User: What is the target, and where does the nanobody sit on it?

Target sequence: METILYIKNMVCDRCKMAVSQTLQQLALHPLNVELGEVRIEETIDDRQRETLRRRLEALGFELLDDKKQQTIEQIKAAIIKLIRYTDGDSHMNLSDYLADRLHSDYSLLSKLFSEVTGLTIERYYIMQRIERVKELIRYDQQSLTEIAHQMNYSSVAYLSSQFKSVTGMTPTQFKNLKENTRKNLDQV

Starting nanobody: ELQLVESGGGLVQAGGSLTVSCAASGRTFSIYAMAWSRQAPGKERELVAGINRGGSTYYADTVKGRFTISRDNAKNTLYLQMNSLKPEDTAMYYCAASDMEQAAVLGDFKYWGQGTQVTVSG

The predicted pose of the binder on its target:
Amino acid sequence: METILYIKNMVCDRCKMAVSQTLQQLALHPLNVELGEVRIEETIDDRQRETLRRRLEALGFELLDDKKQQTIEQIKAAIIKLIRYTDGDSHMNLSDYLADRLHSDYSLLSKLFSEVTGLTIERYYIMQRIERVKELIRYDQQSLTEIAHQMNYSSVAYLSSQFKSVTGMTPTQFKNLKENTRKNLDQV
Amino acid sequence: ELQLVESGGGLVQAGGSLTVSCAASGRTFSIYAMAWSRQAPGKERELVAGINRGGSTYYADTVKGRFTISRDNAKNTLYLQMNSLKPEDTAMYYCAASDMEQAAVLGDFKYWGQGTQVTVSG
């Protein structure tokens, strides 16, 4: 059974390597290390967690407590829900939506999120919006105009600009990728 | 808090030109991404032009090449120059601002003006 750990200040590649090395020294096996989140194969007891916490602290990292970890998970889940549920109701802007849903000051949420993940909440939100656009493109049942409308862009031009900002390429270039990516789209 | 007031709307003949402007007050204008949207009778509101903090501009396909968005941070004023106007450009035009660095959908915009009417007769 996997254990998920959130580690504050783990925002660079050297930082990730240091954390992975520390886990290996404690006989823990990292499965995935990204965005301030580490997944390990093992369950750990309170003594192992305290040992890990102390070693990470010596390197300048903070192992998040359960409350802070829950807050990060709630921010991510709320953003995904916001992107997927546009049921015709008025859409609050991102900061008001999160502050209302999590009953917390947005500046505090933003600070915690960036210290853990290395991304602003705004950037994470835009990245998740574009991941949804990628899904719709790969499904290949809609034109780019239809996707833009579904995702509440006023035009393909707005969608294309934001898509390129995130991915480095246009939606059309992404759609035209071949090889393994094209095979995966055909199976989805 | 940021307040936005549009002006410069009116009646224009098809093929004509018009500039609408938006005065901002209450906060430093330069930190906002800005946009113009419009709502024609019986239609949904749509973004027509945007300008981010860094000055990069975006246009809806229906207005590209005819409309120009610009901002004057010293005067806290946003402009939309509209050329080669068509009857289908008839709408209430709204100024909008976002505290996001990059804003691309209506829901990204937090502050809105009350609008200025542009009517294009043919």

Reply: The target is an HTH araC/xylS-type domain-containing protein. The site spans helices and loops, mixing aromatic and aliphatic side chains with charged and polar ones. All structures and binding outcomes here are computed rather than measured. Numbering runs sequentially along each chain, not by an antibody scheme.

User: The first step mutates the binder's CDR3, D to K at position 108. The aspartate forms a salt bridge with target R129. What happens?

Reply: Computed binding goes down, and no reliable pose emerges. Lysine probably replaces an attraction to the arginine with repulsion.

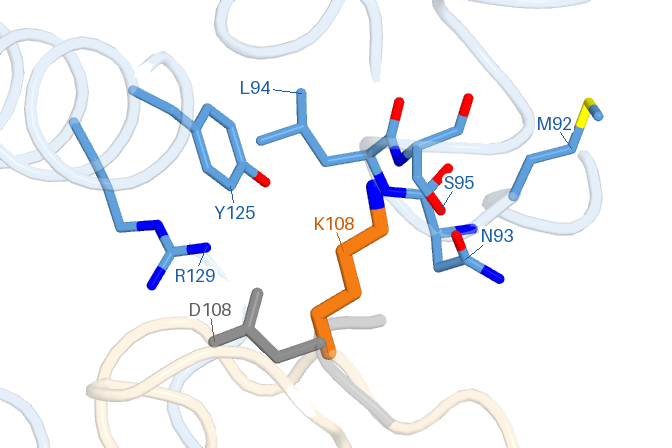
D to K at position 108 near target Y125 and R129, with the old side chain gray, the new one orange and target residues blue. Throughout, dashed lines are the polar contacts of just the one model drawn; the text goes by what most predictions agree on, which may be fewer bonds.

User: What about D to T at position 108, replacing the same bridging aspartate?

Reply: This is a poorer predicted binder than the starting design, with uncertain placement. Threonine is neutral, so it presumably cannot make up for the charge pairing.

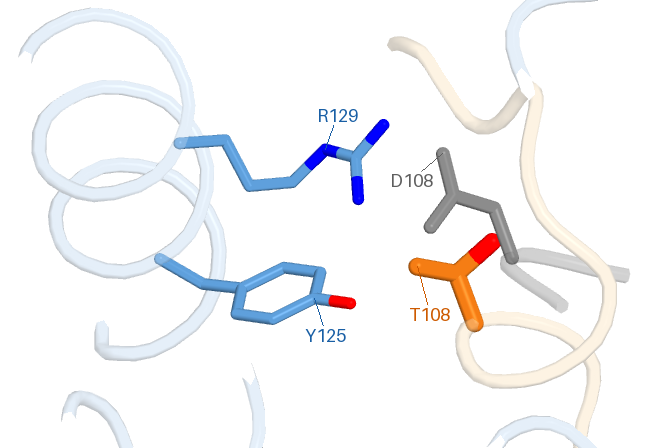
D to T at position 108, with target Y125 and R129.

User: Next come M to H at position 100 and L to S at position 106, both in CDR3. The methionine rests against target E122, Y125 and I126, while the leucine grazes target N152.

Reply: The pair is inferior by the score and gives no dependable contacts. Both mutations remove hydrophobic surface, but this step cannot separate their effects.

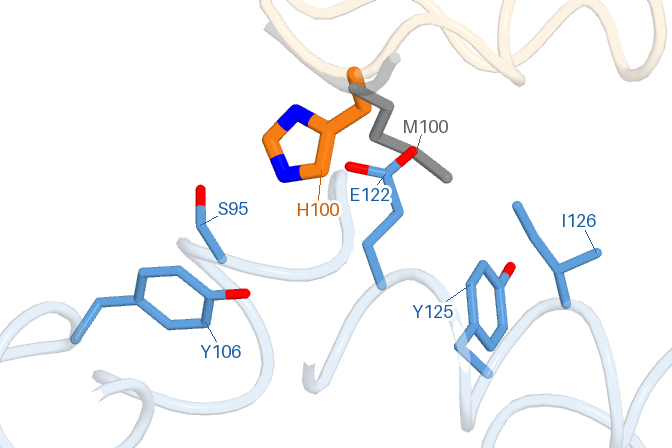
M to H at position 100, with target E122, Y125 and I126.

User: How does D to N at position 108 fare, at the salt bridge to target R129?

Reply: It is expected to be a weaker binder, and its pose is unresolved. Asparagine keeps roughly the shape of aspartate without the charge, which suggests that the charge is what counts.

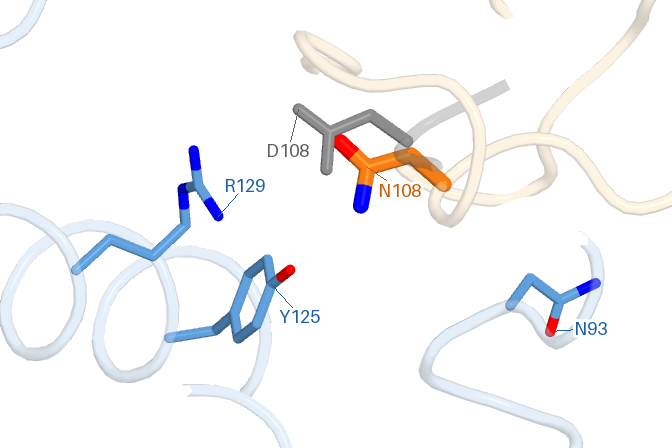
D to N at position 108, with target N93, Y125 and R129.

User: And M to H at position 100 alone, where methionine lies against target E122, Y125 and I126?

Reply: Computed binding falls, so the starting design remains the current lead. There is no trustworthy pose, but flexible, nonpolar methionine probably fits this helix surface better than a rigid, polar ring.

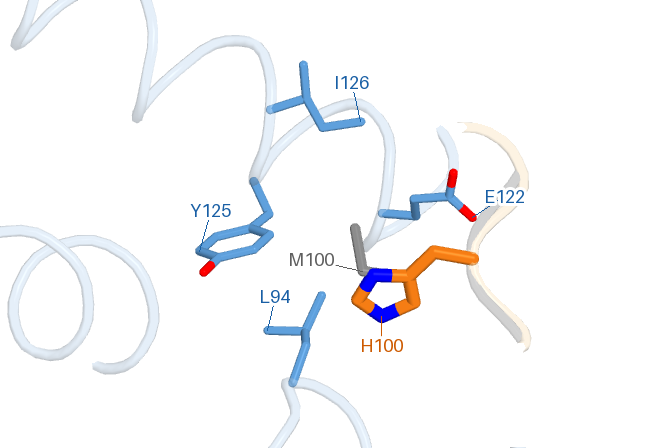
M to H at position 100, with target L94, E122, Y125 and I126.

User: Now take Y to V at position 58 in CDR2, with Q to N at position 102 in CDR3. The tyrosine contacts target Y158 and S161. The glutamine touches target Q162 and hydrogen-bonds to target S165.

Reply: The modelled interface improves, and this becomes the current lead. Binder V58 sits against target A157 and Y158. Binder N102 keeps the hydrogen bond to target S165, packs against it, and adds a backbone hydrogen bond with target Q162.

Elsewhere, binder A49 gains a backbone hydrogen bond with target Y158 and binder M100 reaches target L94, though binder D99 nears the like charge of target E122. Smaller side chains may let the surfaces settle closer, but neither mutation can take the credit alone.

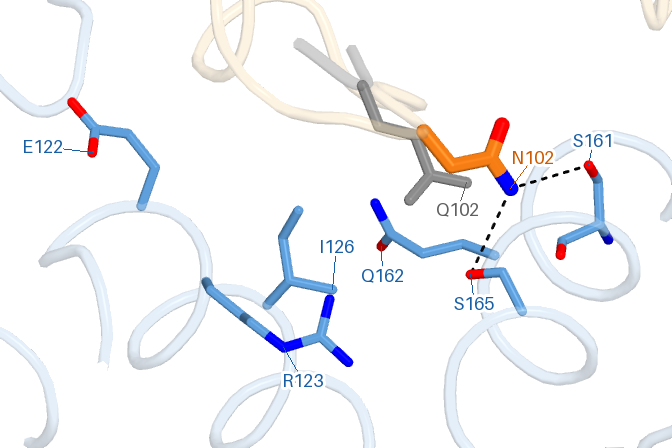
Q to N at position 102, with target E122, Q162 and S165.

User: On that design, what does G to T at position 107 do? This CDR3 glycine only brushes target N93 and L94.

Reply: Computed binding goes up sharply, and the mutation joins the current lead. The threonine packs against target H91, so its small branched side chain likely fills space beside this target loop that glycine leaves empty.

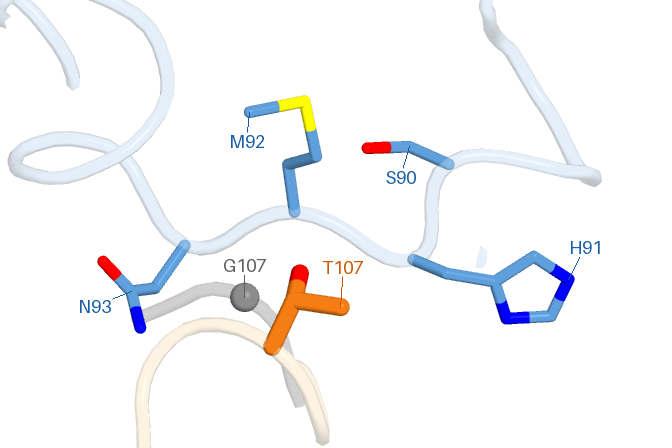
G to T at position 107, with target S90, H91, M92 and N93.

User: With those changes in place, what about D to N at position 108? The aspartate still pairs with target R129.

Reply: The variant is far inferior to the current lead by the score and cannot be placed with confidence. The gains elsewhere apparently do not make the salt bridge dispensable.

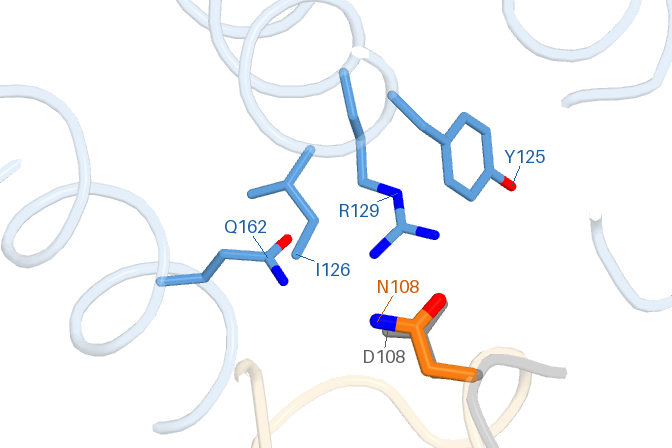
D to N at position 108, with target Y125, I126 and R129.

User: In CDR1, the next step is F to S at position 29. The phenylalanine has no consistent contact with the target.

Reply: This is a better predicted binder and becomes the current lead. The serine makes no lasting contact either. Binder D99 gains a hydrogen bond to target S95, and binder E101 and N102 gain backbone hydrogen bonds with target E122. Binder V58 loses its contact with target A157, as does binder M100 with target L94. The loops may shift indirectly, but no contact at position 29 explains the gain.

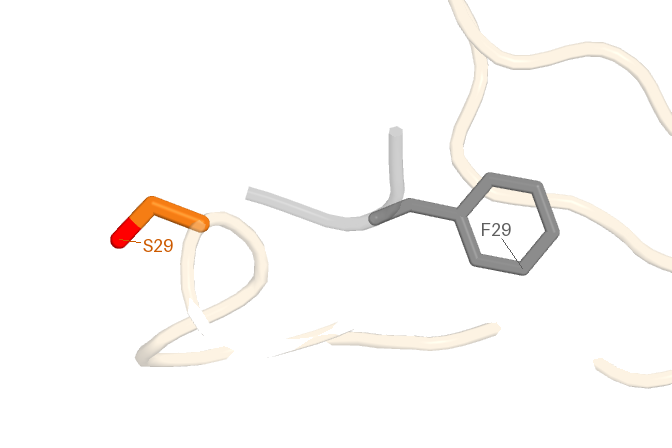
F to S at position 29, with no target residue close enough to draw.

User: What of A to G at position 35 in CDR1, together with A to H at position 103 in CDR3? Each alanine just skims target Y158.

Reply: Computed binding drops steeply, leaving no credible pose. Glycine might loosen the nanobody's structure, or histidine might crowd the interface; either could be responsible.

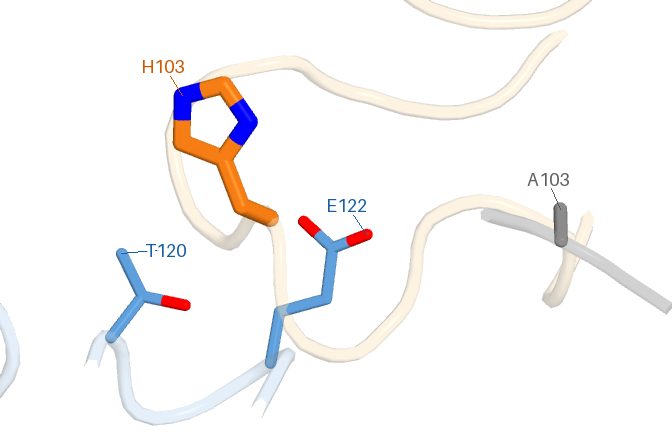
A to H at position 103, with target T120 and E122.

User: And G to A at position 50? This CDR2 glycine has a backbone hydrogen bond with target Y158.

Reply: The modelled interface deteriorates. Alanine makes only glancing contact with target Y158, and binder N102 loses its packing against target I126 and hydrogen bonds to target Q162 and S165. Even a methyl group seems enough to disturb the fit.

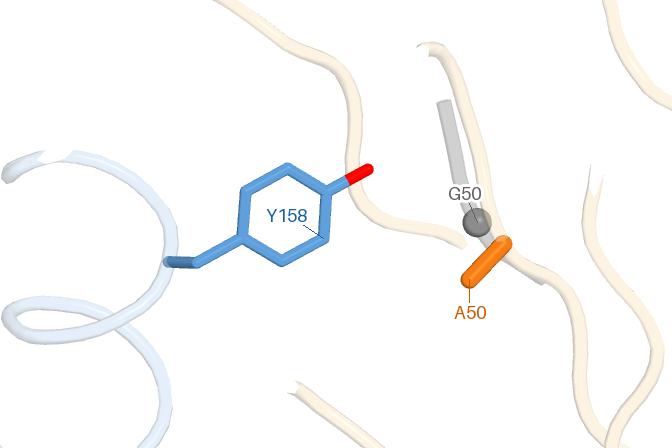
G to A at position 50, with target Y158.

User: How about L to Y at position 106, where leucine lightly touches target N152 and S154?

Reply: It is expected to be a much weaker binder. Its placement is uncertain, but a bulky aromatic ring may not fit beside this target loop.

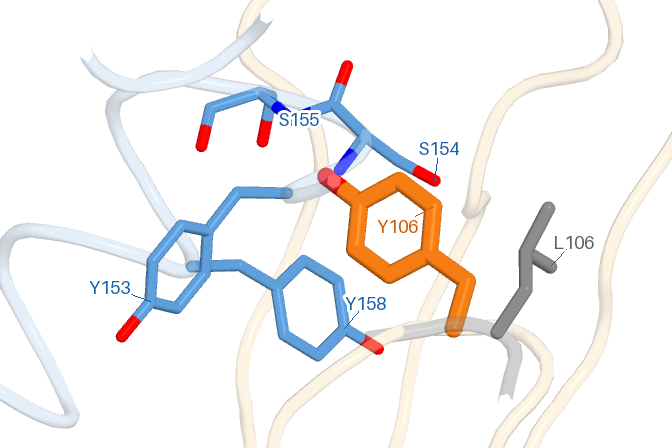
L to Y at position 106, with target Y153, S154 and Y158.

User: Another step combines A to T at position 104 with L to S at position 106. The alanine nestles against target Y153, Y158 and Q162, and the leucine grazes target N152 and S154.

Reply: That makes a far poorer predicted binder, without a settled pose. Threonine may be too large for the alanine's niche, or losing leucine may unsettle CDR3. Neither mutation is tested alone.

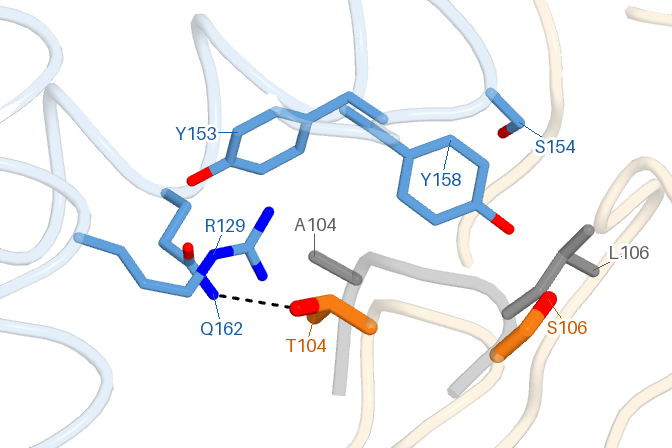
A to T at position 104 and L to S at position 106, with target Y153, S154, Y158 and Q162.

User: What follows from V to F at position 58? Valine now contacts target Y158 and S161.

Reply: The modelled interface deteriorates greatly. Phenylalanine touches the same residues, but binder N102 loses its packing against target I126 and hydrogen bonds to target Q162 and S165, while gaining one to target E122. The larger ring probably shifts the binder at CDR3's expense.

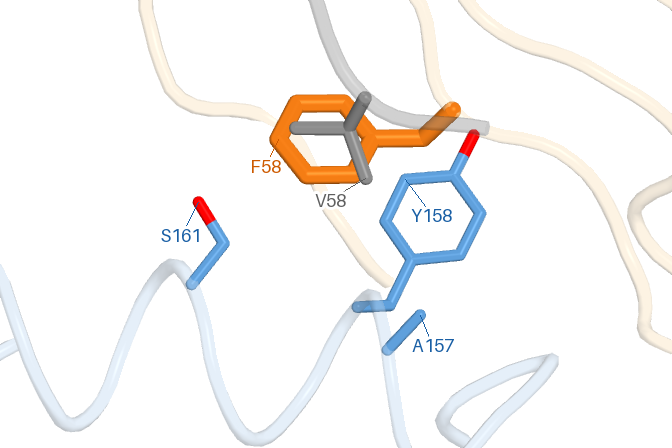
V to F at position 58, with target A157, Y158 and S161.

User: And V to I at position 58 with L to V at position 106? The old valine meets target Y158 and S161, and the leucine skims target N152 and S154.

Reply: Computed binding goes down. Binder I58 keeps those contacts and adds target A157, while binder V106 skims the same residues as before. The contacts do not explain the decline.

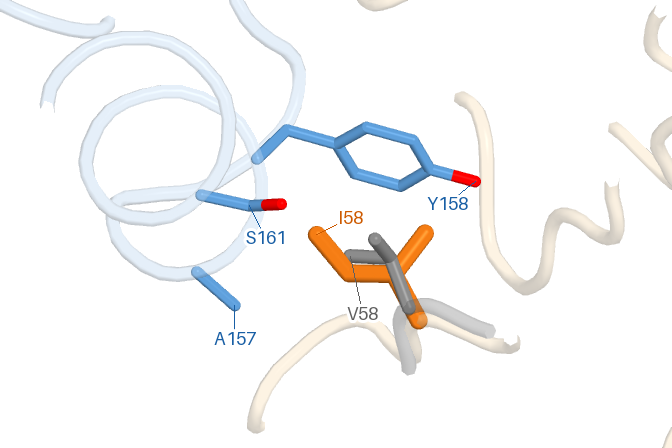
V to I at position 58, with target A157, Y158 and S161.

User: Consider V to Y at position 58 with V to W at position 105. The first valine lies against target Y158 and S161, the second against target R129, N152 and Y153.

Reply: By the score, this is far inferior, and no reliable pose is found. Either large aromatic could crowd a space that suits valine.

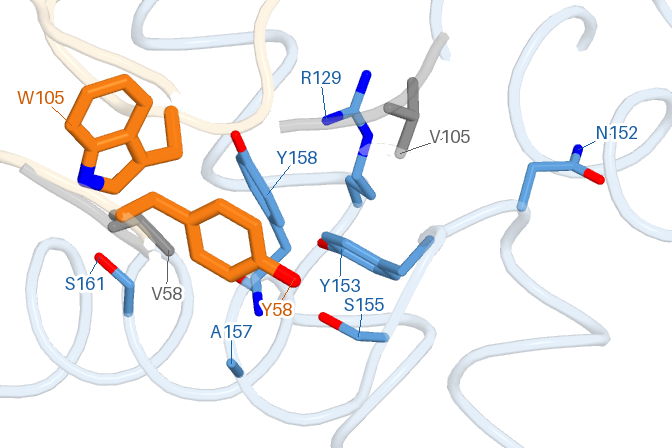
V to Y at position 58 and V to W at position 105, with target R129, Y153, Y158 and S161.

User: What does D to M at position 108 do, in place of the aspartate paired with target R129?

Reply: Computed binding falls a long way, with no dependable pose. Methionine cannot form a salt bridge, and the missing negative charge is the likely common cause for every replacement tried here.

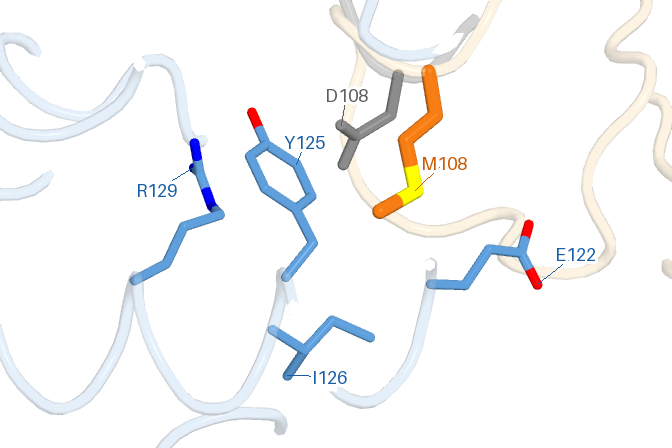
D to M at position 108, with target Y125, I126 and R129.

User: And T to Y at position 107, where threonine rests against target H91?

Reply: The result is a much poorer predicted binder whose contacts cannot be assigned. Since threonine outranks both glycine and tyrosine, the position seems to suit a modest side chain.

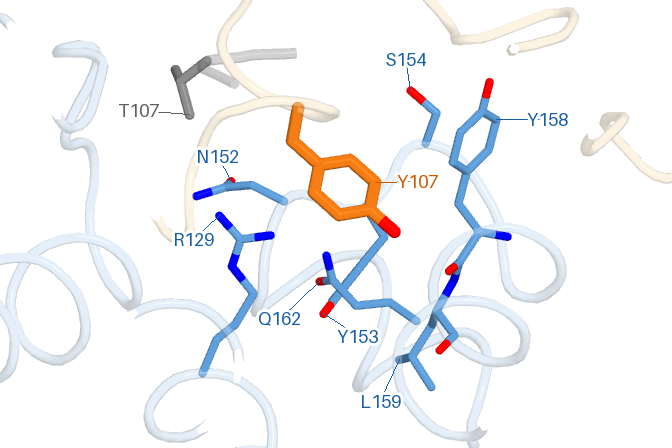
T to Y at position 107, with target R129, Y153 and Y158.

User: Which design comes out best overall?

Reply: It is the one carrying F to S at position 29, Y to V at position 58, Q to N at position 102 and G to T at position 107. It is expected to be a much stronger binder than the start, though its interface is predicted with only moderate confidence.

Final sequence: ELQLVESGGGLVQAGGSLTVSCAASGRTSSIYAMAWSRQAPGKERELVAGINRGGSTVYADTVKGRFTISRDNAKNTLYLQMNSLKPEDTAMYYCAASDMENAAVLTDFKYWGQGTQVTVSG

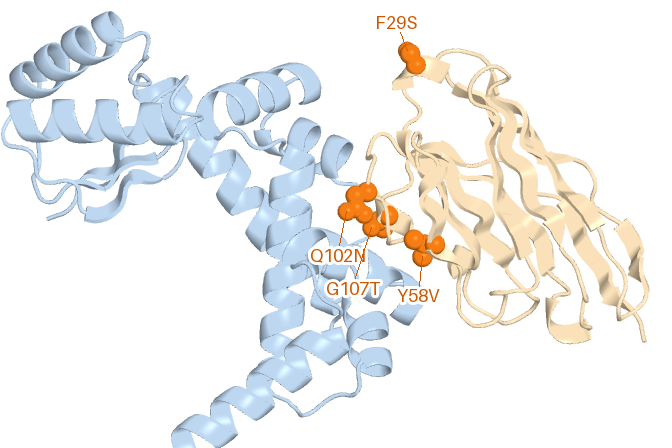
The final complex, with the target pale blue, the binder pale orange and side chains that differ from the start as orange spheres.

User: So what does this target want from a binder?

Reply: The predictions favor an interface led by CDR3, with complementary charges: binder D108 opposite target R129, and binder K110, which is never varied, opposite target D96. They favor flexible, nonpolar M100 against target Y125 and I126, and modest T107 against target H91. Compact A104 and V105 cover target Y153, and the short amide of binder N102 hydrogen-bonds to target Q162 and S165, though these binder positions change only in paired mutations.

Around target Y158, the favored binder has glycine at 50 and valine at 58, with framework L47 also packing there. Serine at binder position 29 appears to help indirectly. The predictions argue against removing the charge at binder position 108, placing histidine at 100, adding a side chain at 50, or putting large aromatics at 58, 106 or 107.